# A nanobody against Shewanella pealeana ApaG

The target was the protein ApaG from Shewanella pealeana: MNQLAASVSVDVQTAYIETQSSPDEDKYLFSYTITISNLSNEAITLKSRHWCITDADGRKSEVHGTGVVGETPTIKPNSSYEYTSGTVLETPLGVMEGSYTMVDSDGNEFEAPISAFRLSIPGLLH

The starting design was a nanobody of 119 residues: QVQLVESGGGVVQPGRSLRLSCAASGFTSGLIWEGWYRQAPGKQRELVAYILIDLDPPRYADSVKGRFTISRDNSKNTMYLQMNSLKPEDTAVYYCARLSAIADENLYWGQGTQVTVSS

Co-folded model of the target and the binder:
Amino acid sequence: MNQLAASVSVDVQTAYIETQSSPDEDKYLFSYTITISNLSNEAITLKSRHWCITDADGRKSEVHGTGVVGETPTIKPNSSYEYTSGTVLETPLGVMEGSYTMVDSDGNEFEAPISAFRLSIPGLLH
Amino acid sequence: QVQLVESGGGVVQPGRSLRLSCAASGFTSGLIWEGWYRQAPGKQRELVAYILIDLDPPRYADSVKGRFTISRDNSKNTMYLQMNSLKPEDTAVYYCARLSAIADENLYWGQGTQVTVSS
């Protein structure tokens, strides 16, 4: 793992969006709130994201995109950036994981991994 | 056809208020993530405020907290940005945006409305 990547912490909180979901149509909506903390002594800039999403039937989807929520934030040393976004699954359970491509203060790219996290309707998993 | 149409921009003096509107049509997604962005000349577009319909409270950029309020009228499928205590630094083209509803954070964008704050 790149030393700078080890200084980037990615915390995720998820929620099921019942009011916009339609289980009868196999449509399960989730939000994820992500806090990216820069524990290093230099500024880093989020350039792009990569998501791998696996549903309960084992179907995989990949997402690549510039920035997050229309932004390419620069995170100062010892500071955090927080955003909320969402996704839809065809099953009541799934897993998301991926990475952010970051740029350090010298313009060098590195990857900050996003540990796998579950998306699940309430009461399905313990 | 998906469409976002902004209105309510204009020229105002510092300290005054404006209310922006964003009317949405043609969207079939159930996820409603909508936001306001602004772009000043020569600068990158920045997120000003956003709302996810089940997220309470809305989120704001630090530079506008306490001065701007985002809201939504679901019956009109219209989002608003109330901008109080406007400053020259708020001068920008303001865009509304909405997520495409999949973990694809591609945004549908409006055409933009100009806000100019000057004496």

All structures and binding effects described here were predicted, and none was measured. Residues are numbered sequentially along each chain, not by an antibody scheme.

The nanobody engaged ApaG with all three binding loops. Trp33 in CDR1 and Tyr50 in CDR2 hydrogen-bonded to the backbone of target Thr84, while framework residues Tyr37 and Leu47 lay against the target loop from Val69 to Glu71. Salt bridges joined binder Arg59 to target Glu82, and Glu105 in CDR3 to target Arg49.

1. The first step made the swaps L31Y+Y50H+E105L. Leu31 had rested on target Leu29 and Gly86, Tyr50 had bonded to Thr84, and Glu105 had engaged Tyr32, Ser85 and Arg49. According to the prediction, the binder became far worse at holding the target, and the start remained the working design. No reliable pose emerged, perhaps because all three loops were disturbed together.

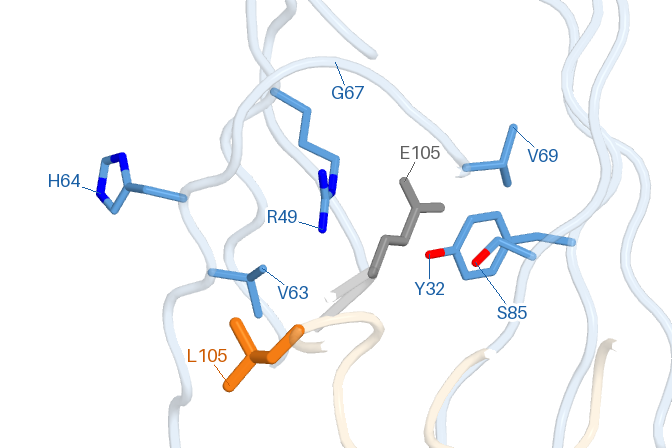
E105L near target Tyr32, Arg49 and Ser85, with the old side chain gray, the new one orange and target residues blue. In every panel, a dashed line is a polar contact in that particular model; the text goes by what most predictions agree on, which may be fewer bonds.

2. G30F+N106Y+L107F put aromatic rings at marginal positions. Gly30 had grazed target Gln20 and Leu29, Asn106 had grazed Arg49, and Leu107 lay near Val69 and Gly70. Set against the working design, the variant had far inferior computed binding and was dropped. It could not be placed with confidence, and those faint contacts did not explain why.

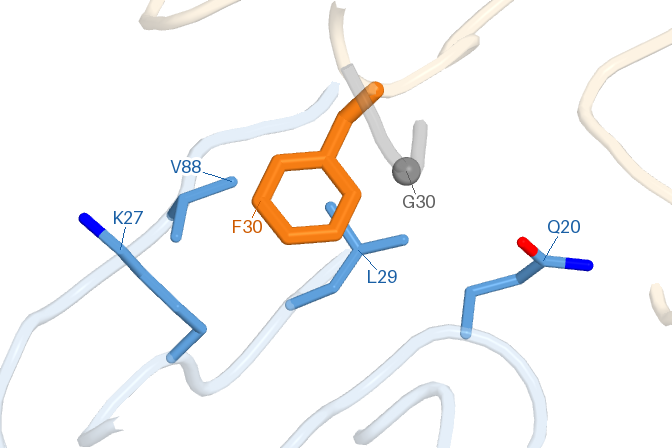
G30F beside target Gln20, Lys27, Leu29 and Val88.

3. T28D+D54G+D104G changed one residue in each loop. Thr28 had no lasting contact, Asp54 hydrogen-bonded to target Thr19, and Asp104 brushed Arg49 and Val63. The swaps strengthened the predicted interaction and were carried forward. The Gly104 backbone now bonded to target Arg49 and Ala101 paired with the backbone of target Val88, although Glu105 lost its salt bridge and position 54 its hydrogen bond. Glycine's flexibility may have let CDR3 settle along the target strand.

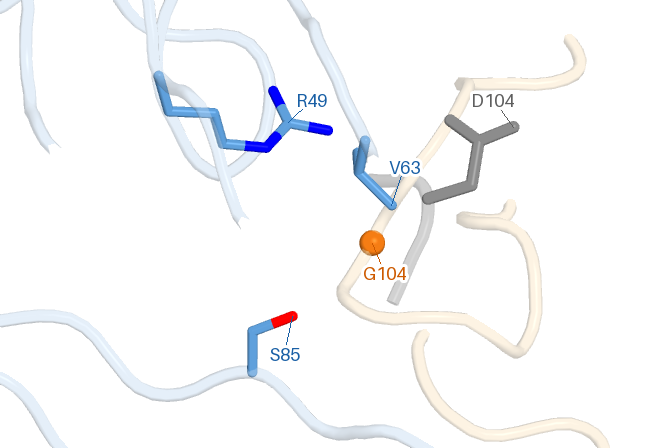
D104G with target Arg49, Val63 and Ser85.

4. G30F+L99Y+I102P replaced an unengaged Gly30, a Leu99 resting on target Val69, and an Ile102 loosely near target Val63 and Thr87. The modelled complex probably formed less readily, so the swaps were not kept. Phe30 reached target Lys27 and Val88, and Tyr99 bonded to the Val69 and Gly70 backbone. However, binder Ala101 and Ala103 lost their backbone pairing with target Val88 and Gly86, possibly because the proline between them constrained the loop.

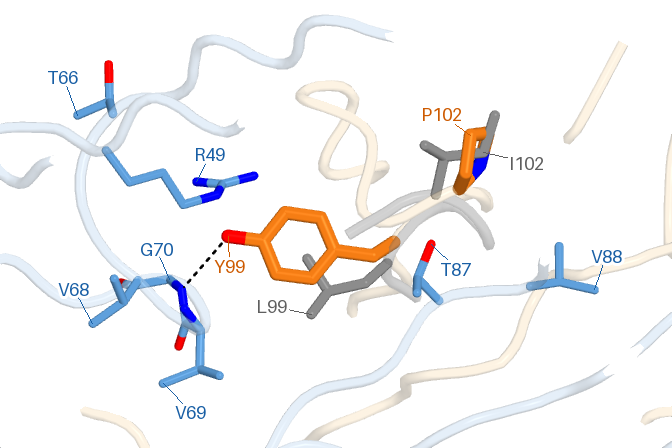
L99Y+I102P among target Arg49, Val69, Gly70 and Val88.

5. In L52V+G54S+I102P, only Leu52 had firm contacts, with target Ile17 and Ser31. The prediction made this binder probably worse at holding the target, and the working design stood. The pose shifted, Val52 lay on target Thr84, and Tyr50 lost its bond to that residue. Either the shorter side chain at 52 or the proline could have unsettled the fit.

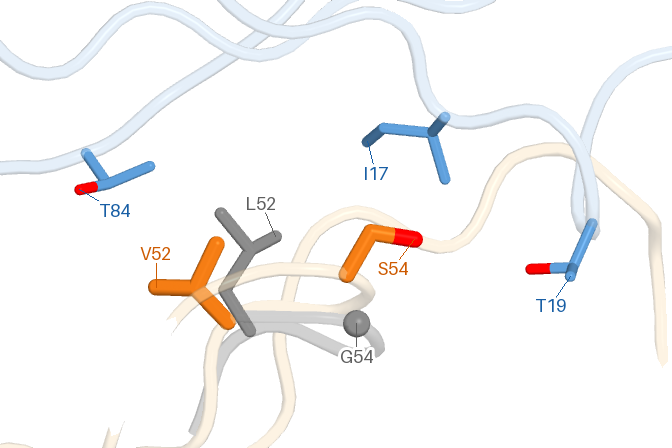
L52V+G54S near target Ile17, Thr19 and Thr84, with the old binder laid onto the new pose.

6. L55D+I102L+A103P came next. Leu55 and Ile102 touched the target only lightly, whereas Ala103 sat against target Trp51 and bonded through its backbone to Gly86 and Thr87. Computed binding was about level with that of the working design, which was retained. Proline, which has no backbone NH to donate, made no stable contact. In a shifted pose, Leu102 met target Val88 and the CDR1 backbone gained bonds to Gln20, which may have compensated.

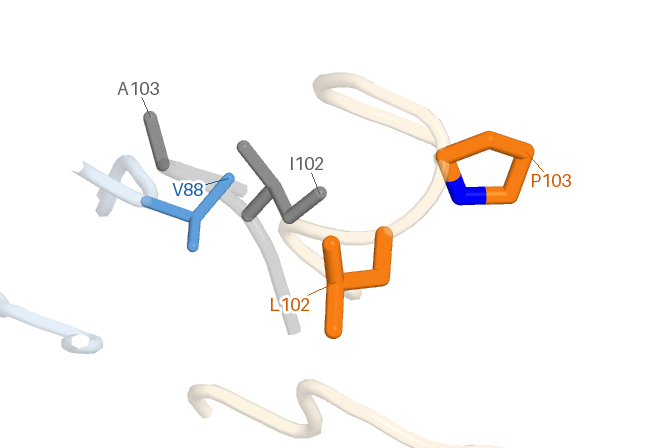
A103P+I102L beside target Val88, with the old binder superimposed on the new pose.

7. L99P+A103G+G104D altered CDR3 alone, where Leu99 touched target Val69, Ala103 held Trp51, Gly86 and Thr87, and Gly104 bonded to Arg49. This weakened the predicted interaction and was discarded. The binder moved, and none of the new residues made more than a glancing contact. Stiffening one point of the loop while loosening another may have spoiled its shape.

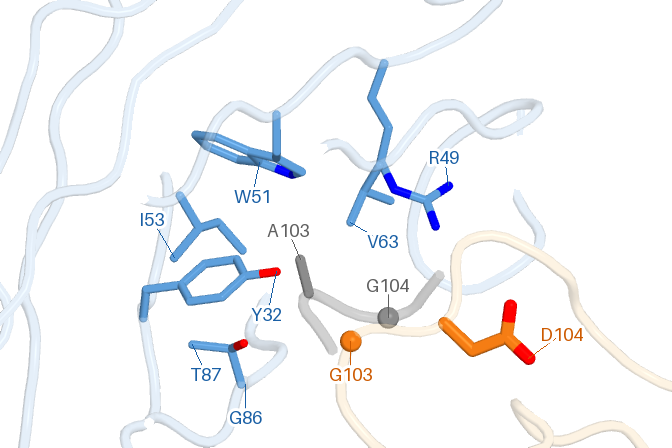
A103G+G104D facing target Arg49, Trp51, Gly86 and Thr87.

8. In G30F+G54D+A101G, Gly30 had been free of the target, Gly54 had skimmed target Ile17 and Thr19, and Ala101 had packed and backbone-paired with Val88. The complex was expected to form more readily, and this became the working design. Phe30 lay against target Lys27 and Val88, while Asp54 and Gly101 made only light contact. The ring's new packing plausibly outweighed the lost pairing, although the same swap had not rescued steps 2 and 4.

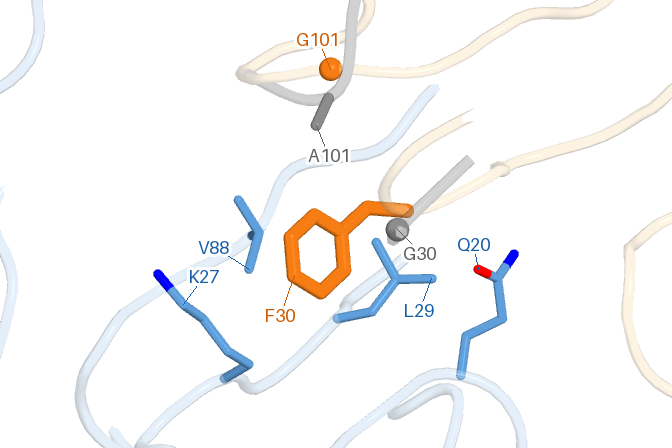
A101G+G30F with target Gln20, Lys27, Leu29 and Val88.

9. L31N+A103H+L107W followed. The Leu31 backbone had bonded to target Gln20, Ala103 had nestled against Trp51 and Val63, and Leu107 had brushed Val69 and Gly70. By the prediction, the binder held the target far worse, and it was set aside. No dependable pose was found. Histidine may have been too large for the space that alanine's methyl group occupied.

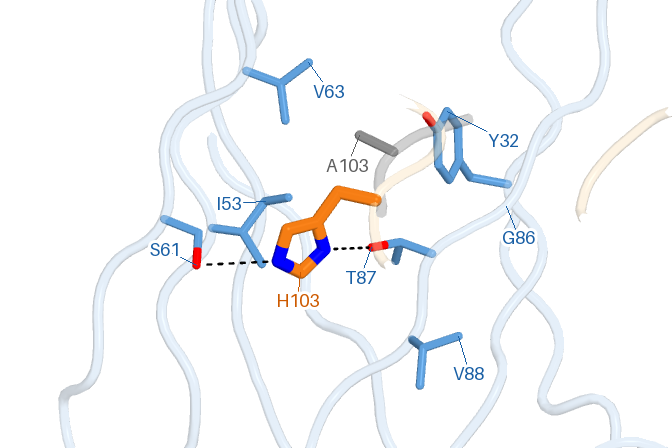
A103H among target Ile53, Val63, Gly86 and Thr87.

10. L31V+L99H+A103G changed Leu31 and Ala103 again, along with Leu99, which now rested on target Ser85. Modelled binding was far inferior to that of the working design, which stayed. Val31 lost the bond to target Gln20, and His99 lay on Val69. Gly103 kept a bond to target Thr87 but lost Trp51, Val63 and Gly86, suggesting that removing the methyl group also carried a cost.

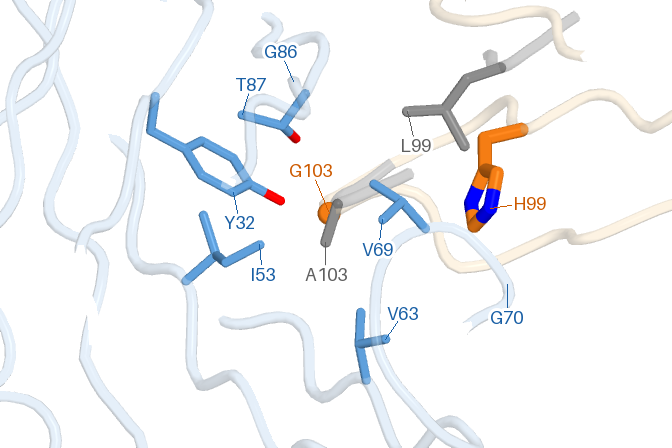
A103G+L99H near target Val63, Val69, Gly86 and Thr87.

11. S29K+L31I+G104D replaced Ser29, which had no steady partner, and Leu31 and Gly104, whose backbones bonded to target Gln20 and Gly86 respectively. The swaps strengthened the computed interaction and were adopted. Lys29 formed a salt bridge with target Glu25, and both its backbone and that of Ile31 bonded to Gln20. Asp104 kept the backbone pairing, added a backbone bond to target Arg49, and used its side chain to bond to Ser85 and the Gly86 backbone. These polar contacts probably helped. Aspartate had done little here at the start or in step 7, so its value seemed to depend on how the loop sat.

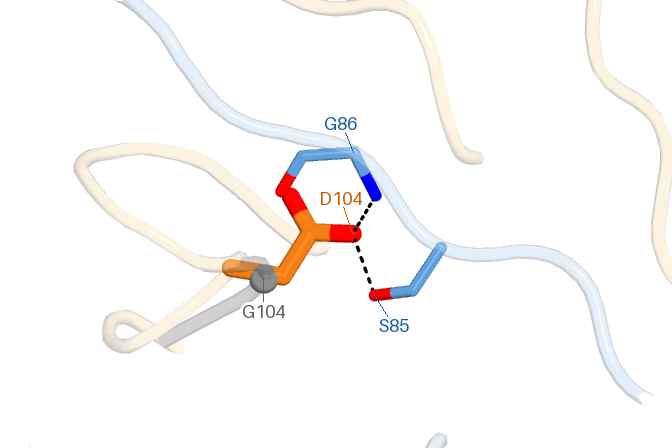
G104D against target Ser85 and Gly86.

12. D54G+L55I+A103D removed one carboxylate and introduced another. Asp54 had by now engaged target Ile17 and Ser31, Leu55 grazed Thr84, and Ala103 lay on Trp51 and Val63. The complex was predicted to form far less readily, and the variant was dropped. Its pose was uncertain, but pressing a charge against the nonpolar neighbours of position 103 was a likely penalty.

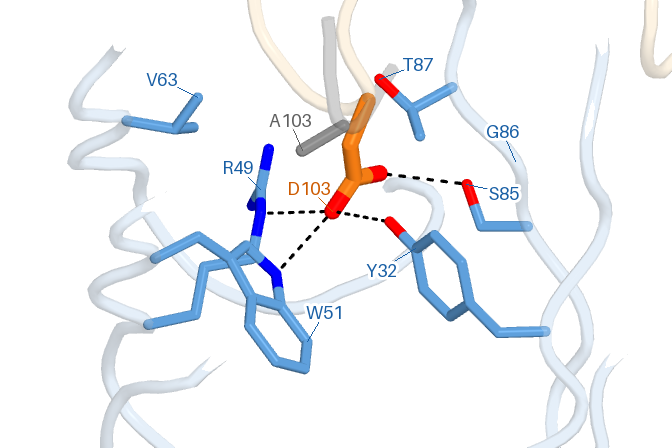
A103D beside target Arg49, Trp51 and Val63.

13. F30W+L52S+I102F exchanged three packing residues: Phe30 on target Ser22, Lys27 and Leu29, Leu52 on target Thr84, and Ile102 on target Ile53, Ser61 and Val63. The binder was predicted to be far worse at holding the target and was not kept. Phe102 retained the same partners, but Ser52 scarcely reached Thr84. Trp30 bonded to the backbone of target Gln20, while binder Lys29 and Ile31 lost their bonds to that residue. The larger ring may have displaced CDR1.

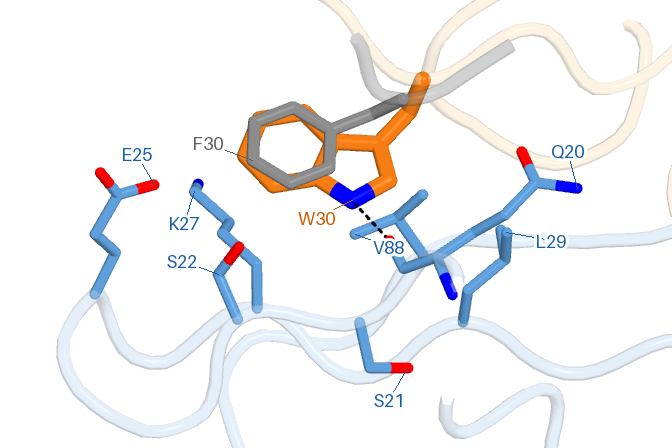
F30W among target Gln20, Ser22, Lys27, Leu29 and Val88.

14. K29R+E34M+I102Y changed the lysine paired with target Glu25, an unengaged Glu34, and the isoleucine lying on target Ile53, Ser61 and Val63. Compared with the working design, the variant showed far inferior predicted binding and was rejected. With no trustworthy pose, the cause stayed open, though tyrosine may have been too bulky for that largely aliphatic patch.

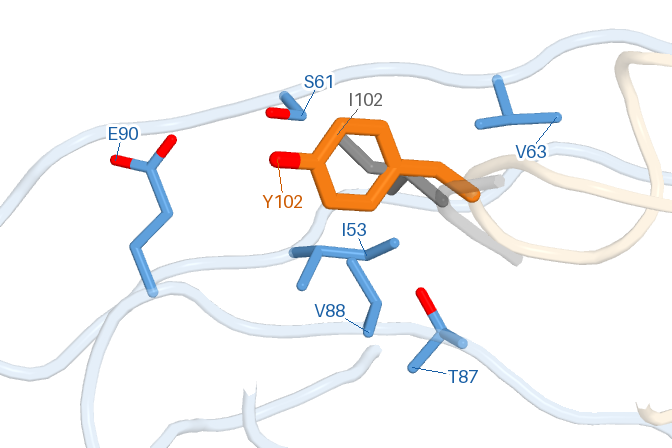
I102Y facing target Ile53, Ser61 and Val63.

15. W33L+Y50H+D54T replaced both aromatic residues bonded to the backbone of target Thr84, along with the aspartate bonded to target Ser31. This greatly weakened the modelled interaction, and the working design stood. Leu33 only skimmed target Val69 and Thr84, His50 held nothing steadily, and Thr54 packed on Ile17, Gln20 and Leu29 without the hydrogen bond. Leucine's side chain has no donor and histidine is shorter than tyrosine, which could explain the lost hold on Thr84.

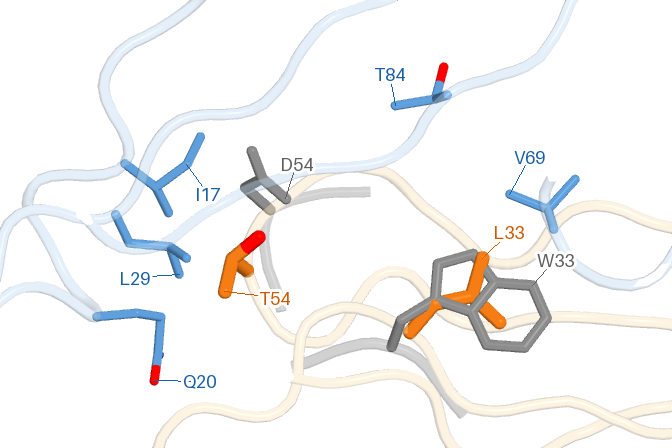
D54T+W33L near target Ile17, Gln20, Val69 and Thr84, with the old binder laid onto the new pose.

16. D54N+D104L+E105R removed three acids. Asp54 had bonded to target Ser31, Asp104 to Arg49, Ser85 and Gly86, and Glu105 had leaned on Val63. The complex was expected to form far less readily, so the swaps were abandoned. No pose was convincing. Leucine could not supply aspartate's side-chain bonds, and Arg105 may have been repelled by target Arg49.

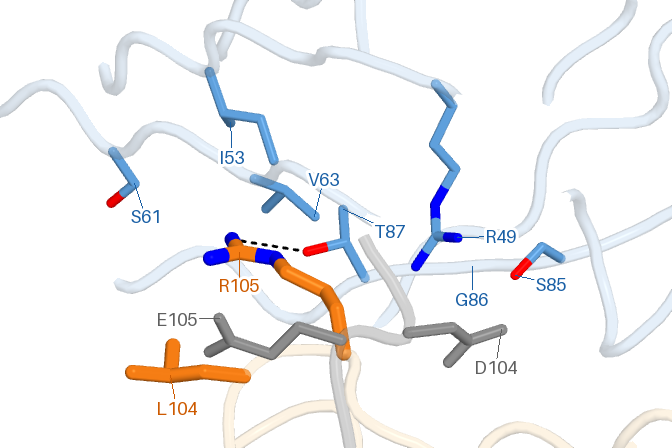
E105R+D104L with target Arg49, Val63, Ser85 and Gly86.

17. L52W+G101H+A103W enlarged three residues. Leu52 had touched target Thr84, Gly101 had skirted Gly86 to Val88, and Ala103 had fitted against Trp51 and Val63. According to the prediction, the binder's hold became far worse, and it was discarded. It had no well-defined placement, plausibly because the added bulk kept CDR3 away from the target strand.

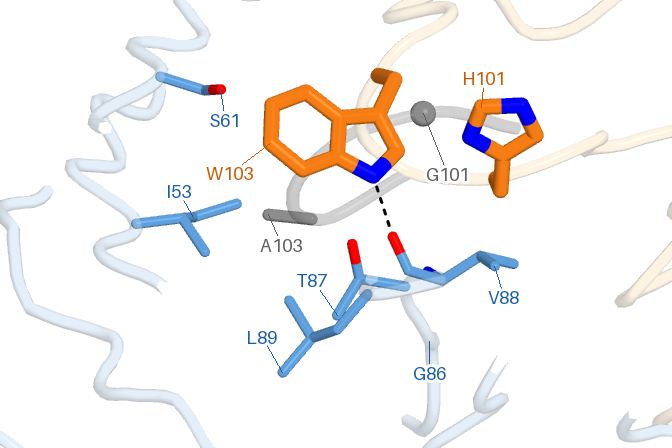
A103W+G101H near target Ile53, Gly86, Thr87 and Val88, with the old binder superimposed on the new pose.

18. F30W+G101L+D104Y changed Phe30, on target Ser22, Lys27 and Leu29, together with the lightly engaged Gly101 and the Asp104 bonded to target Arg49, Ser85 and Gly86. Computed binding was far inferior, and the working design was unchanged. The binder could not be positioned reliably. Crowding in CDR3 and loss of the carboxylate were both possible causes.

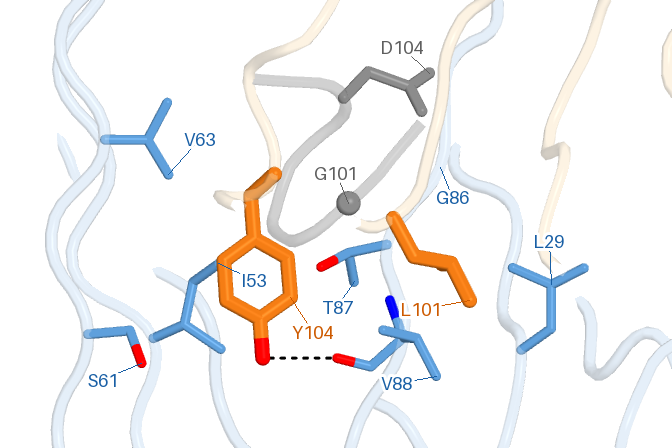
D104Y+G101L beside target Val63, Gly86, Thr87 and Val88.

The best design overall came from step 11 and built on steps 3 and 8: QVQLVESGGGVVQPGRSLRLSCAASGFDKFIIWEGWYRQAPGKQRELVAYILIDLDPPRYADSVKGRFTISRDNSKNTMYLQMNSLKPEDTAVYYCARLSGIADENLYWGQGTQVTVSS

Its predicted binding was far better than that of the start, and its interface was modelled with confidence. The net change was T28D+S29K+G30F+L31I+A101G, since positions 54 and 104 had passed through glycine and returned to aspartate.

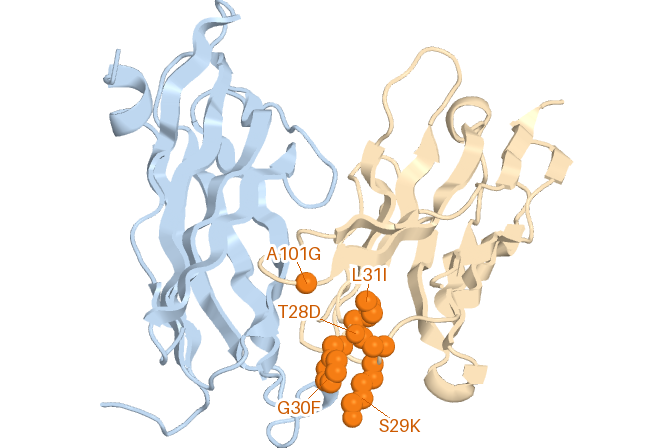
The final complex, with the target pale blue, the binder pale orange and the side chains that differ from the start as orange spheres.

Because the swaps always came in groups, the preferences of single positions remained inferences. The predictions favored a binder that hydrogen-bonded along the target strand from Thr84 to Thr87. This called for large aromatic donors at binder Trp33 and Tyr50, a small nonpolar Ala103 against target Trp51 and Val63, and a short carboxylate at 104 once the loop was seated. Beside them, aliphatic Leu99 suited target Val69, and Ile102 suited target Ile53 and Val63.

Around this core, they favored Phe30 against target Lys27 and Leu29, CDR1 backbone bonds to target Gln20, Leu52 on target Thr84, and positive charges at binder positions 29 and 59 opposite target Glu25 and Glu82. They disfavored combinations that put bulk at 101, bulk, charge or glycine at 103, an aromatic ring at 102, a large hydrophobic residue at 104 or tryptophan at 30, and those that shortened the aromatic donors at 33 and 50.